Side-chain changes in a minibinder against a Pelagibacteraceae DHFR domain

The surface covered by this 70-residue minibinder was a stretch of helices and loops, mixing aromatic and charged side chains, on a DHFR domain-containing protein from unclassified Pelagibacteraceae. The binder met it with its third and fourth helices and the loop between them. All structures and shifts in binding described here were computed, not measured.

Target sequence: MKYTLAFACSQDGFIAKHSKDNPFEWTSKEDQNHLQILISENEWQVMGRTTHELNPNHNRKRIVFSRQSKEIELIKKDIPDQFYFNPDLHQWSDFEKICSGNVLILGGTSVHDFFIYAELVDTIHITIEPHTFNGGVRAFSYINFKDYKPYFLSRNYSYEEKTLNDNGSILISFNKNS

Starting binder: MSRAARAILDLMDRPGLTAEDMSDYLDRLIEIGAPYPELDAGVARIRDRFPVGSARRVFSRFHRRLDARR

Predicted complex (target, then binder):
């Protein structure tokens, strides 16, 4: 199992302007291309219910975190490999029985927190877009965004940075050392 | 691995511990200055003891306490 976390955010650390904002509308073309590469490299996607409902896709294998479901069950009976997962009722071993191979962790904030705080994330990709939102949905609940780099460096990650375009979009990558 | 960290990790392996007990043991690992591999070993012992949401509460406190010492 390999876990990859990916998100885009504003320079001030917001992944959405509000709960129903669709990042596709403000993220750069280069970020969107990078996301498609990550999707092709990862068999499974994990996300919150809001993220799933903003961009449903019947051709993806998905675990959707939802406290409204009591069982690990198909989201729709005729769409295979898309399941609700209630984090208040089930353990990580139950999650890993569903997934095989590589997992792409998508938003939102709560899902980011679940995986980061469990020390499960092998690779982190953060696209910082050249925007300042001055509010919105945070990338993390407890990590001060201005401190994200020392936070991950102190947890045995290596840091890389890449300019994505001439408009100021940058890709930050952390890879967990062996 | 230090002798102190090994002792704490061995205590965490006992059955019947609560989430609060496990949180207290992670705090002990921070207090003795355990390096990342020993902290990660503590986290790993909790990951499958409780539902994902319950474990998250323990981990979020742990990460806040760890960051406060930097």
């Amino acid at each position: 199992m390999k876990y990859t976390l990916a998100f885009a955010c504003s320079q001030d650390g917001f992944i959405a302007k509000h709960s129903k904002d669709n990042p596709f509308e403000w993220t750069s073309k280069e970020d969107q291309n990078h996301l498609q590469i990550l999707i092709s490299e990862n068999e499974w996607q994990v996300m919150g219910r809001t993220t799933h409902e903003l961009n449903p896709n019947h051709n993806r294998k998905r675990i959707v975190f939802s406290r409204q479901s009591k069982e690990i069950e198909l989201i729709k009976k005729d769409i295979p490999d898309q399941f609700y997962f209630n984090p208040d009722l089930h353990q990580w071993s139950d999650f890993e029985k569903i997934c095989s191979g590589n997992v792409l962790i998508l938003g939102g904030t709560s899902v980011h927190d679940f995986f980061i705080y469990a020390e499960l994330v092998d690779t982190i990709h953060i696209t910082i877009e050249p925007h300042t939102f001055n509010g919105g949905v945070r990338a993390f609940s407890y990590i001060n965004f201005k401190d994200y780099k020392p936070y991950f460096l102190s947890r045995n990650y290596s840091y890389e940075e890449k300019t994505l375009n001439d408009n100021g979009s940058i890709l930050i990558s952390f890879n967990k050392n062996s | 691995m230090s002798r102190a960290a090994r002792a704490i990790l061995d205590l965490m392996d006992r059955p019947g511990l609560t989430a609060e007990d496990m949180s207290d043991y992670l705090d002990r690992l921070i207090e003795i200055g355990a390096p990342y591999p020993e902290l990660d070993a503590g986290v790993a012992r909790i990951r499958d003891r409780f539902p994902v949401g319950s474990a998250r509460r323990v981990f979020s406190r742990f990460h806040r306490r760890l960051d406060a010492r930097r």

The first design made Pro51Phe in the binder's connecting loop, where proline rested against target Asp88 and Leu89. With this change, the binder was predicted to bind far worse than the start, which remained the incumbent, or best design so far. No reliable pose emerged; the loop may need proline's rigidity or small size.

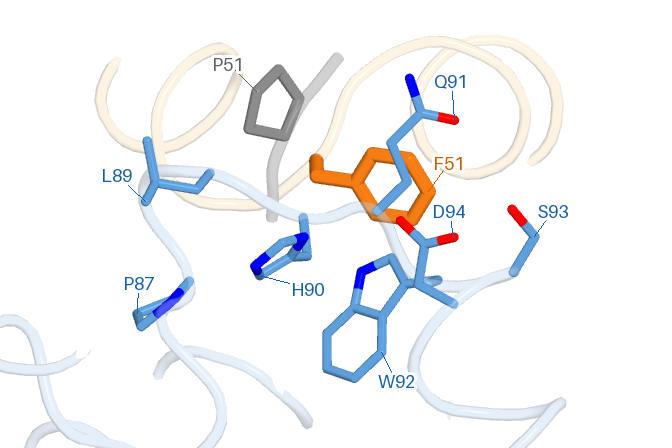
Pro51Phe overlaid on the earlier pose, with the old side chain gray, the new one orange and target residues, including Leu89 and Trp92, blue. The close-ups each come from a single predicted structure, whose polar contacts are dashed; a bond that most other predictions lack is treated as absent in the text.

His63Tyr replaced a helix 4 histidine that hydrogen-bonded to target Glu119, Tyr151, Arg155 and the Tyr117 backbone. Once it was introduced, the modelled interaction persisted essentially unaltered, and the incumbent stayed. Tyrosine still lay against Tyr117 and Arg155 and bonded to Glu119, which may explain the tolerance.

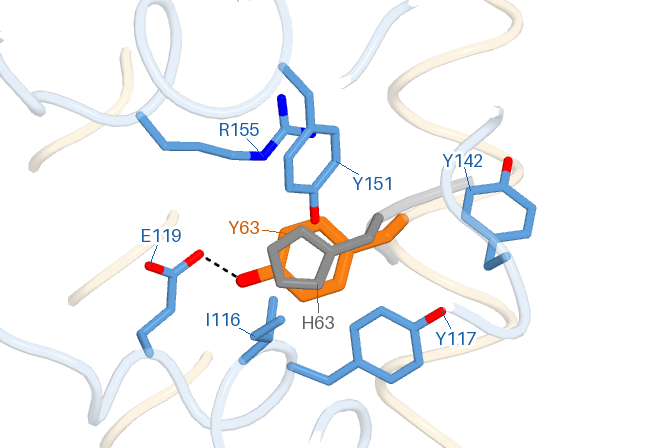
His63Tyr beside target Tyr117, Glu119 and Arg155.

Arg56Tyr/Phe59Thr altered two helix 4 residues. Arginine had bonded to target Ser110, touched Phe114 and formed a salt bridge with Asp113, close to the like charge of Arg67; phenylalanine had leaned on Tyr117 and Ala118. Upon the double change, the complex was predicted to form far more readily, and this design became the incumbent. Tyr56 hydrogen-bonded to Asp113 and nestled against Phe114 and Tyr117, while Thr59 bonded to the Tyr117 backbone. A neutral ring plausibly suited this aromatic patch, though either change could have contributed.

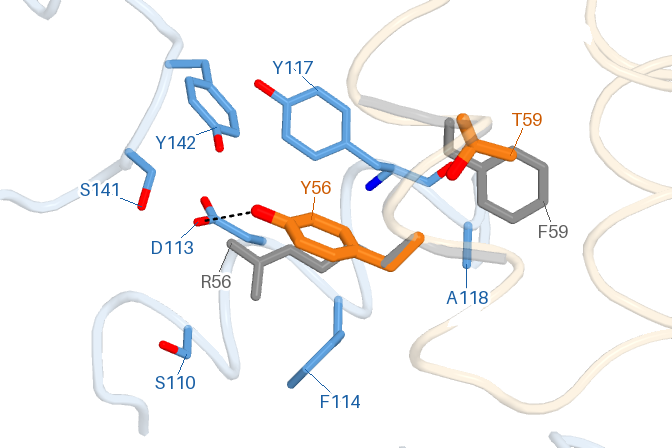
Arg56Tyr/Phe59Thr with target Asp113, Phe114 and Tyr117.

Arg47Ser shortened a helix 3 side chain that lay along target Trp92, Ala118 and Leu120 and hydrogen-bonded to the Ala118 backbone. Much weaker binding was computed. The variant could not be placed with confidence, perhaps because serine was too short to reach those partners.

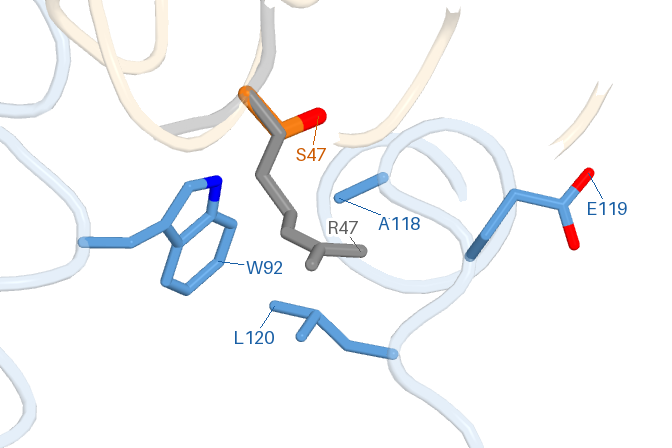
Arg47Ser overlaid on the earlier pose near target Trp92, Ala118 and Leu120.

Arg47Glu/Ser60Ala reversed that arginine's charge and trimmed a helix 4 serine touching target Tyr117. This variant's predicted grip was far looser than the incumbent's. With no dependable pose, and two changes at once, the cause remained open.

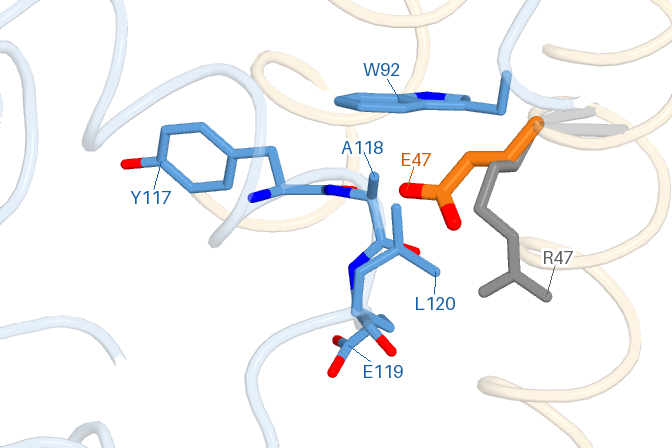
Arg47Glu overlaid on the earlier pose near target Trp92, Tyr117 and Glu119.

Arg47Tyr offered a ring in place of the arginine lying on target Trp92, Ala118 and Leu120. With it, the binder was expected to bind far worse. Tyrosine touched Trp92, Tyr117 and Ala118 but lost Leu120 and the backbone hydrogen bond, and binder Thr59 lost its bond too. Bulk alone apparently could not replace arginine.

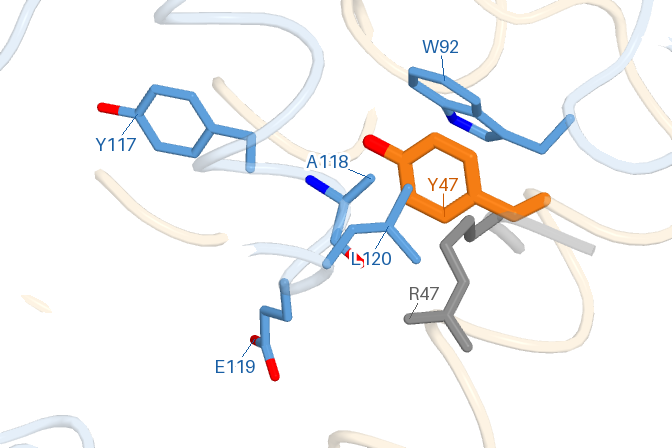
Arg47Tyr with target Trp92, Tyr117 and Ala118.

Arg49His changed a helix 3 residue whose backbone hydrogen-bonded to target Gln91. After the swap, the computed interaction held about steady, and the change was not kept. Histidine only grazed Gln91, suggesting that neither the arginine nor that bond mattered much.

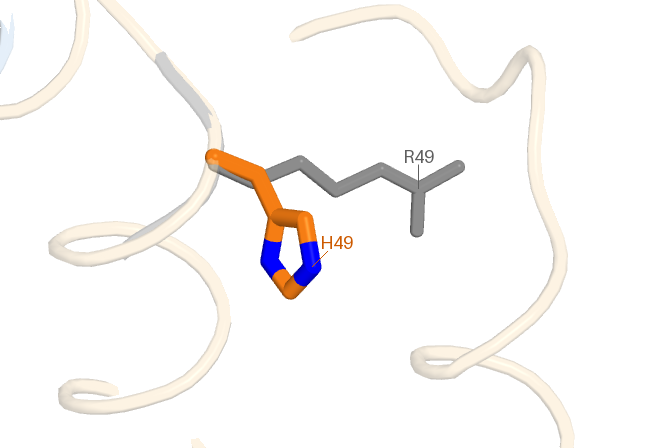
Arg49His, with no target residue near enough to draw.

Arg47Glu, now alone, again removed the arginine spanning target Trp92, Ala118 and Leu120. Upon this change, the complex was predicted to form far less readily. No trustworthy pose was found, so the damage did not require Ser60Ala. Glutamate cannot donate arginine's hydrogen bond, and target Glu119 may have repelled it.

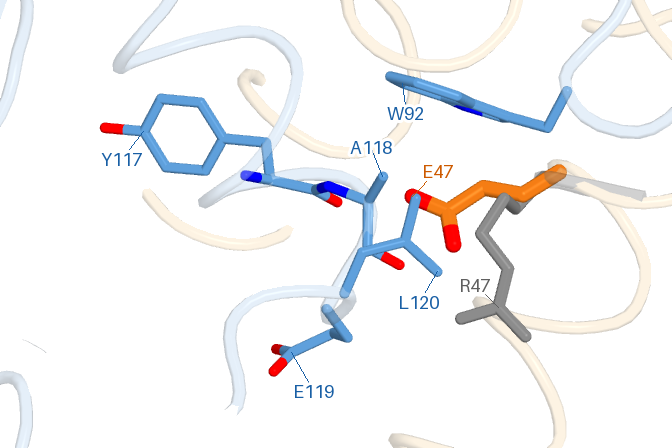
Arg47Glu overlaid on the earlier pose beside target Ala118, Glu119 and Leu120.

Asp67Leu replaced a helix 4 aspartate that touched target Tyr151 and formed a salt bridge with Arg155. The calculation gave much weaker binding. Leucine found no lasting contact, and hydrogen bonds from binder Tyr36 to target Glu119 and binder His63 to target Arg155 disappeared. The charge pair probably steadied this end of the interface.

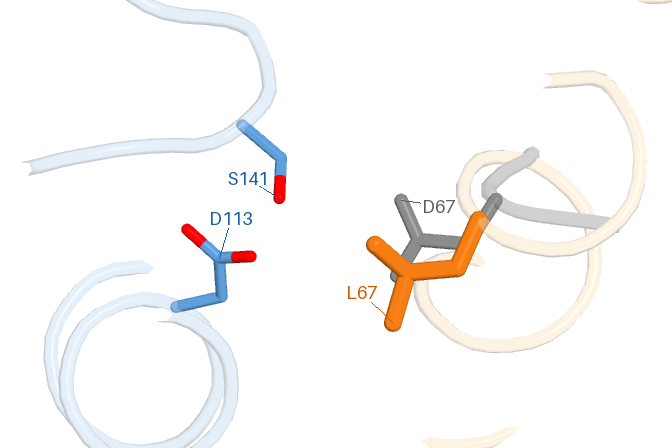
Asp67Leu, with the old binder overlaid on the new pose and target Asp113 and Ser141 drawn.

Tyr56Arg/His63Tyr exchanged the tyrosine on target Asp113, Phe114 and Tyr117, and the histidine bonded to Glu119 and Arg155. The variant's modelled grip was far looser than before, with no convincing pose. Because His63Tyr had been tolerated earlier, suspicion fell on position 56.

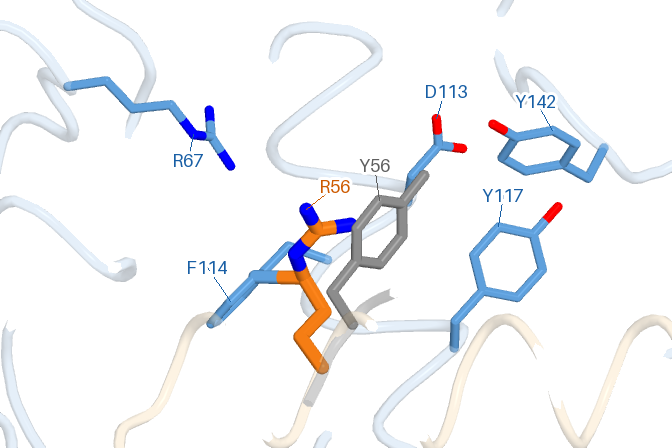
Tyr56Arg with target Arg67, Asp113, Phe114 and Tyr117.

Ser54Glu changed a helix 4 serine that had no stable contact with the target. With glutamate there, the binder was predicted to bind better, and this design became the incumbent. Glutamate made no stable contact either, although binder Val43 now touched target Ala118. The contacts offered no clear explanation.

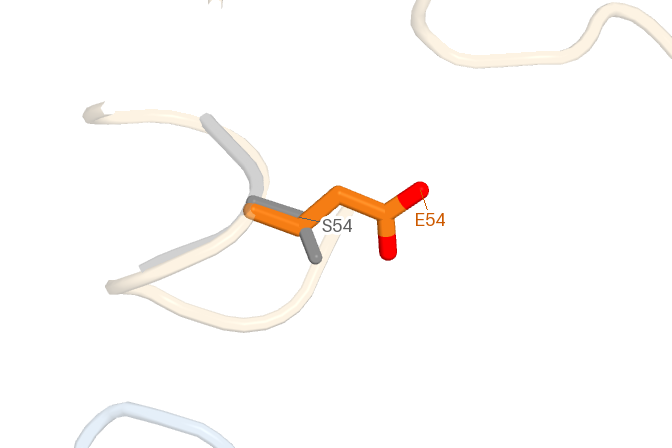
Ser54Glu, with no target residue close enough to show.

Phe50Gln/Arg70Phe altered a loop phenylalanine that brushed target Gln91 and the terminal arginine, which sat near the like charge of target Arg155. Once both were introduced, the computed interaction weakened sharply. Gln50 still brushed Gln91, and Phe70 held no steady contact. The contacts did not account for the loss, and neither change was tested alone.

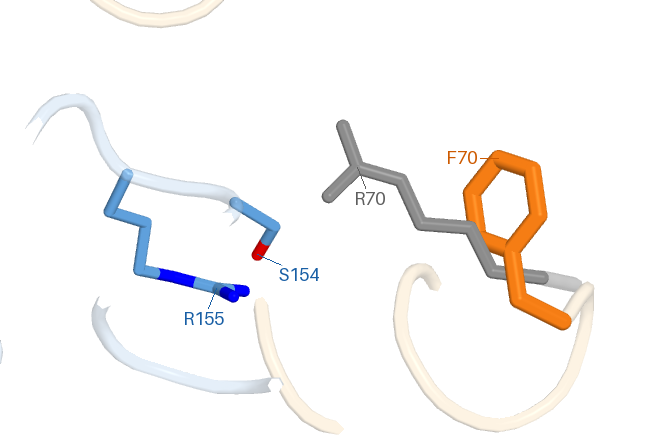
Arg70Phe near target Ser154 and Arg155.

Tyr56Arg, by itself, took the ring away from target Asp113, Phe114 and Tyr117 while leaving binder Thr59 in place. Upon this reversion, the complex was expected to form far less readily. No reliable pose remained. Tyrosine therefore mattered in this background, probably by fitting the aromatic patch without bringing positive charge near target Arg67.

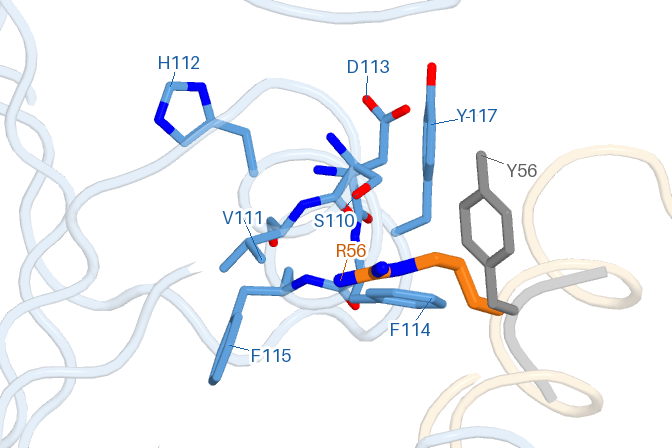
Tyr56Arg overlaid on the earlier pose among target Asp113, Phe114 and Tyr117.

Arg64Met replaced a helix 4 arginine resting on target Tyr142. Weaker binding was computed for this design. Methionine rested on the same ring, so the loss may reflect a missing attraction between positive charge and the aromatic face.

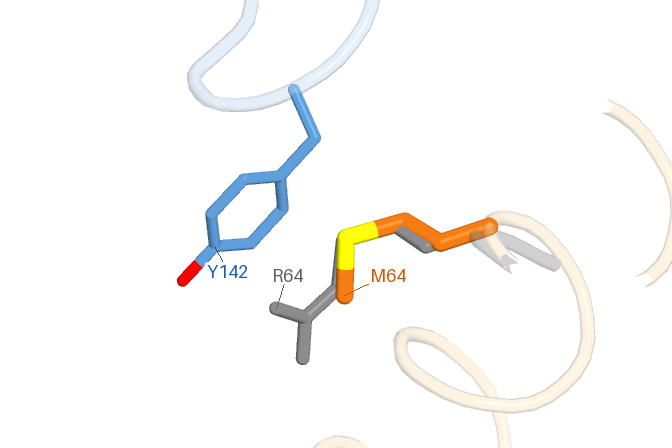
Arg64Met beside target Tyr142.

Ile46Val shortened a helix 3 residue with no persistent target contact. The variant's predicted grip was tighter than before, and it became the incumbent. Valine also stayed off the target, but binder Thr59 gained contact with the surface of target Tyr117. A subtle repacking of the binder's helices is one possible reason.

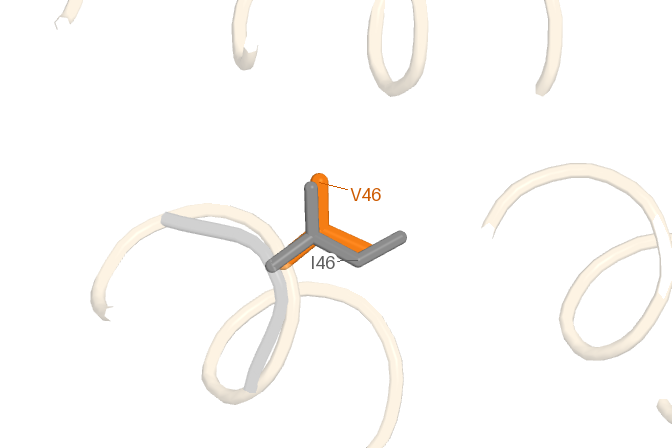
Ile46Val, with no target residue within drawing range.

That design was the best overall. It carried Ile46Val/Ser54Glu/Arg56Tyr/Phe59Thr and was predicted to bind far better than the start, in a confidently modelled pose.

Final binder: MSRAARAILDLMDRPGLTAEDMSDYLDRLIEIGAPYPELDAGVARVRDRFPVGEAYRVTSRFHRRLDARR

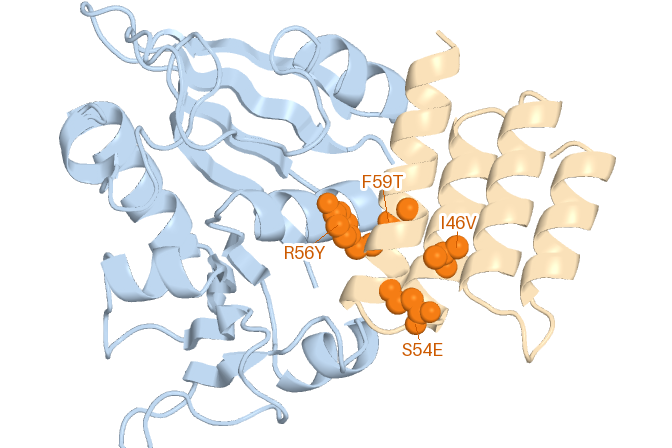
The final complex, with the target pale blue, the binder pale orange and side chains that differ from the start as orange spheres.

For this target, the predictions favored binder Arg47, long enough to lie along target Trp92 and bond to the Ala118 backbone; binder Tyr56, a neutral hydrogen-bonding ring for target Asp113, Phe114 and Tyr117; and binder Asp67, an acid facing target Arg155. They also preferred proline at binder position 51 and arginine at 64, while 63 accepted histidine or tyrosine and 49 arginine or histidine. Binder Tyr36 and Val52 made broad contacts but were never varied, and Thr59 was never tested alone.

Away from direct contact, the predictions favored Val46 and Glu54 in the binder. They disfavored serine, glutamate or tyrosine at 47, phenylalanine at 51, arginine at 56, methionine at 64, leucine at 67 and the Phe50Gln/Arg70Phe pair.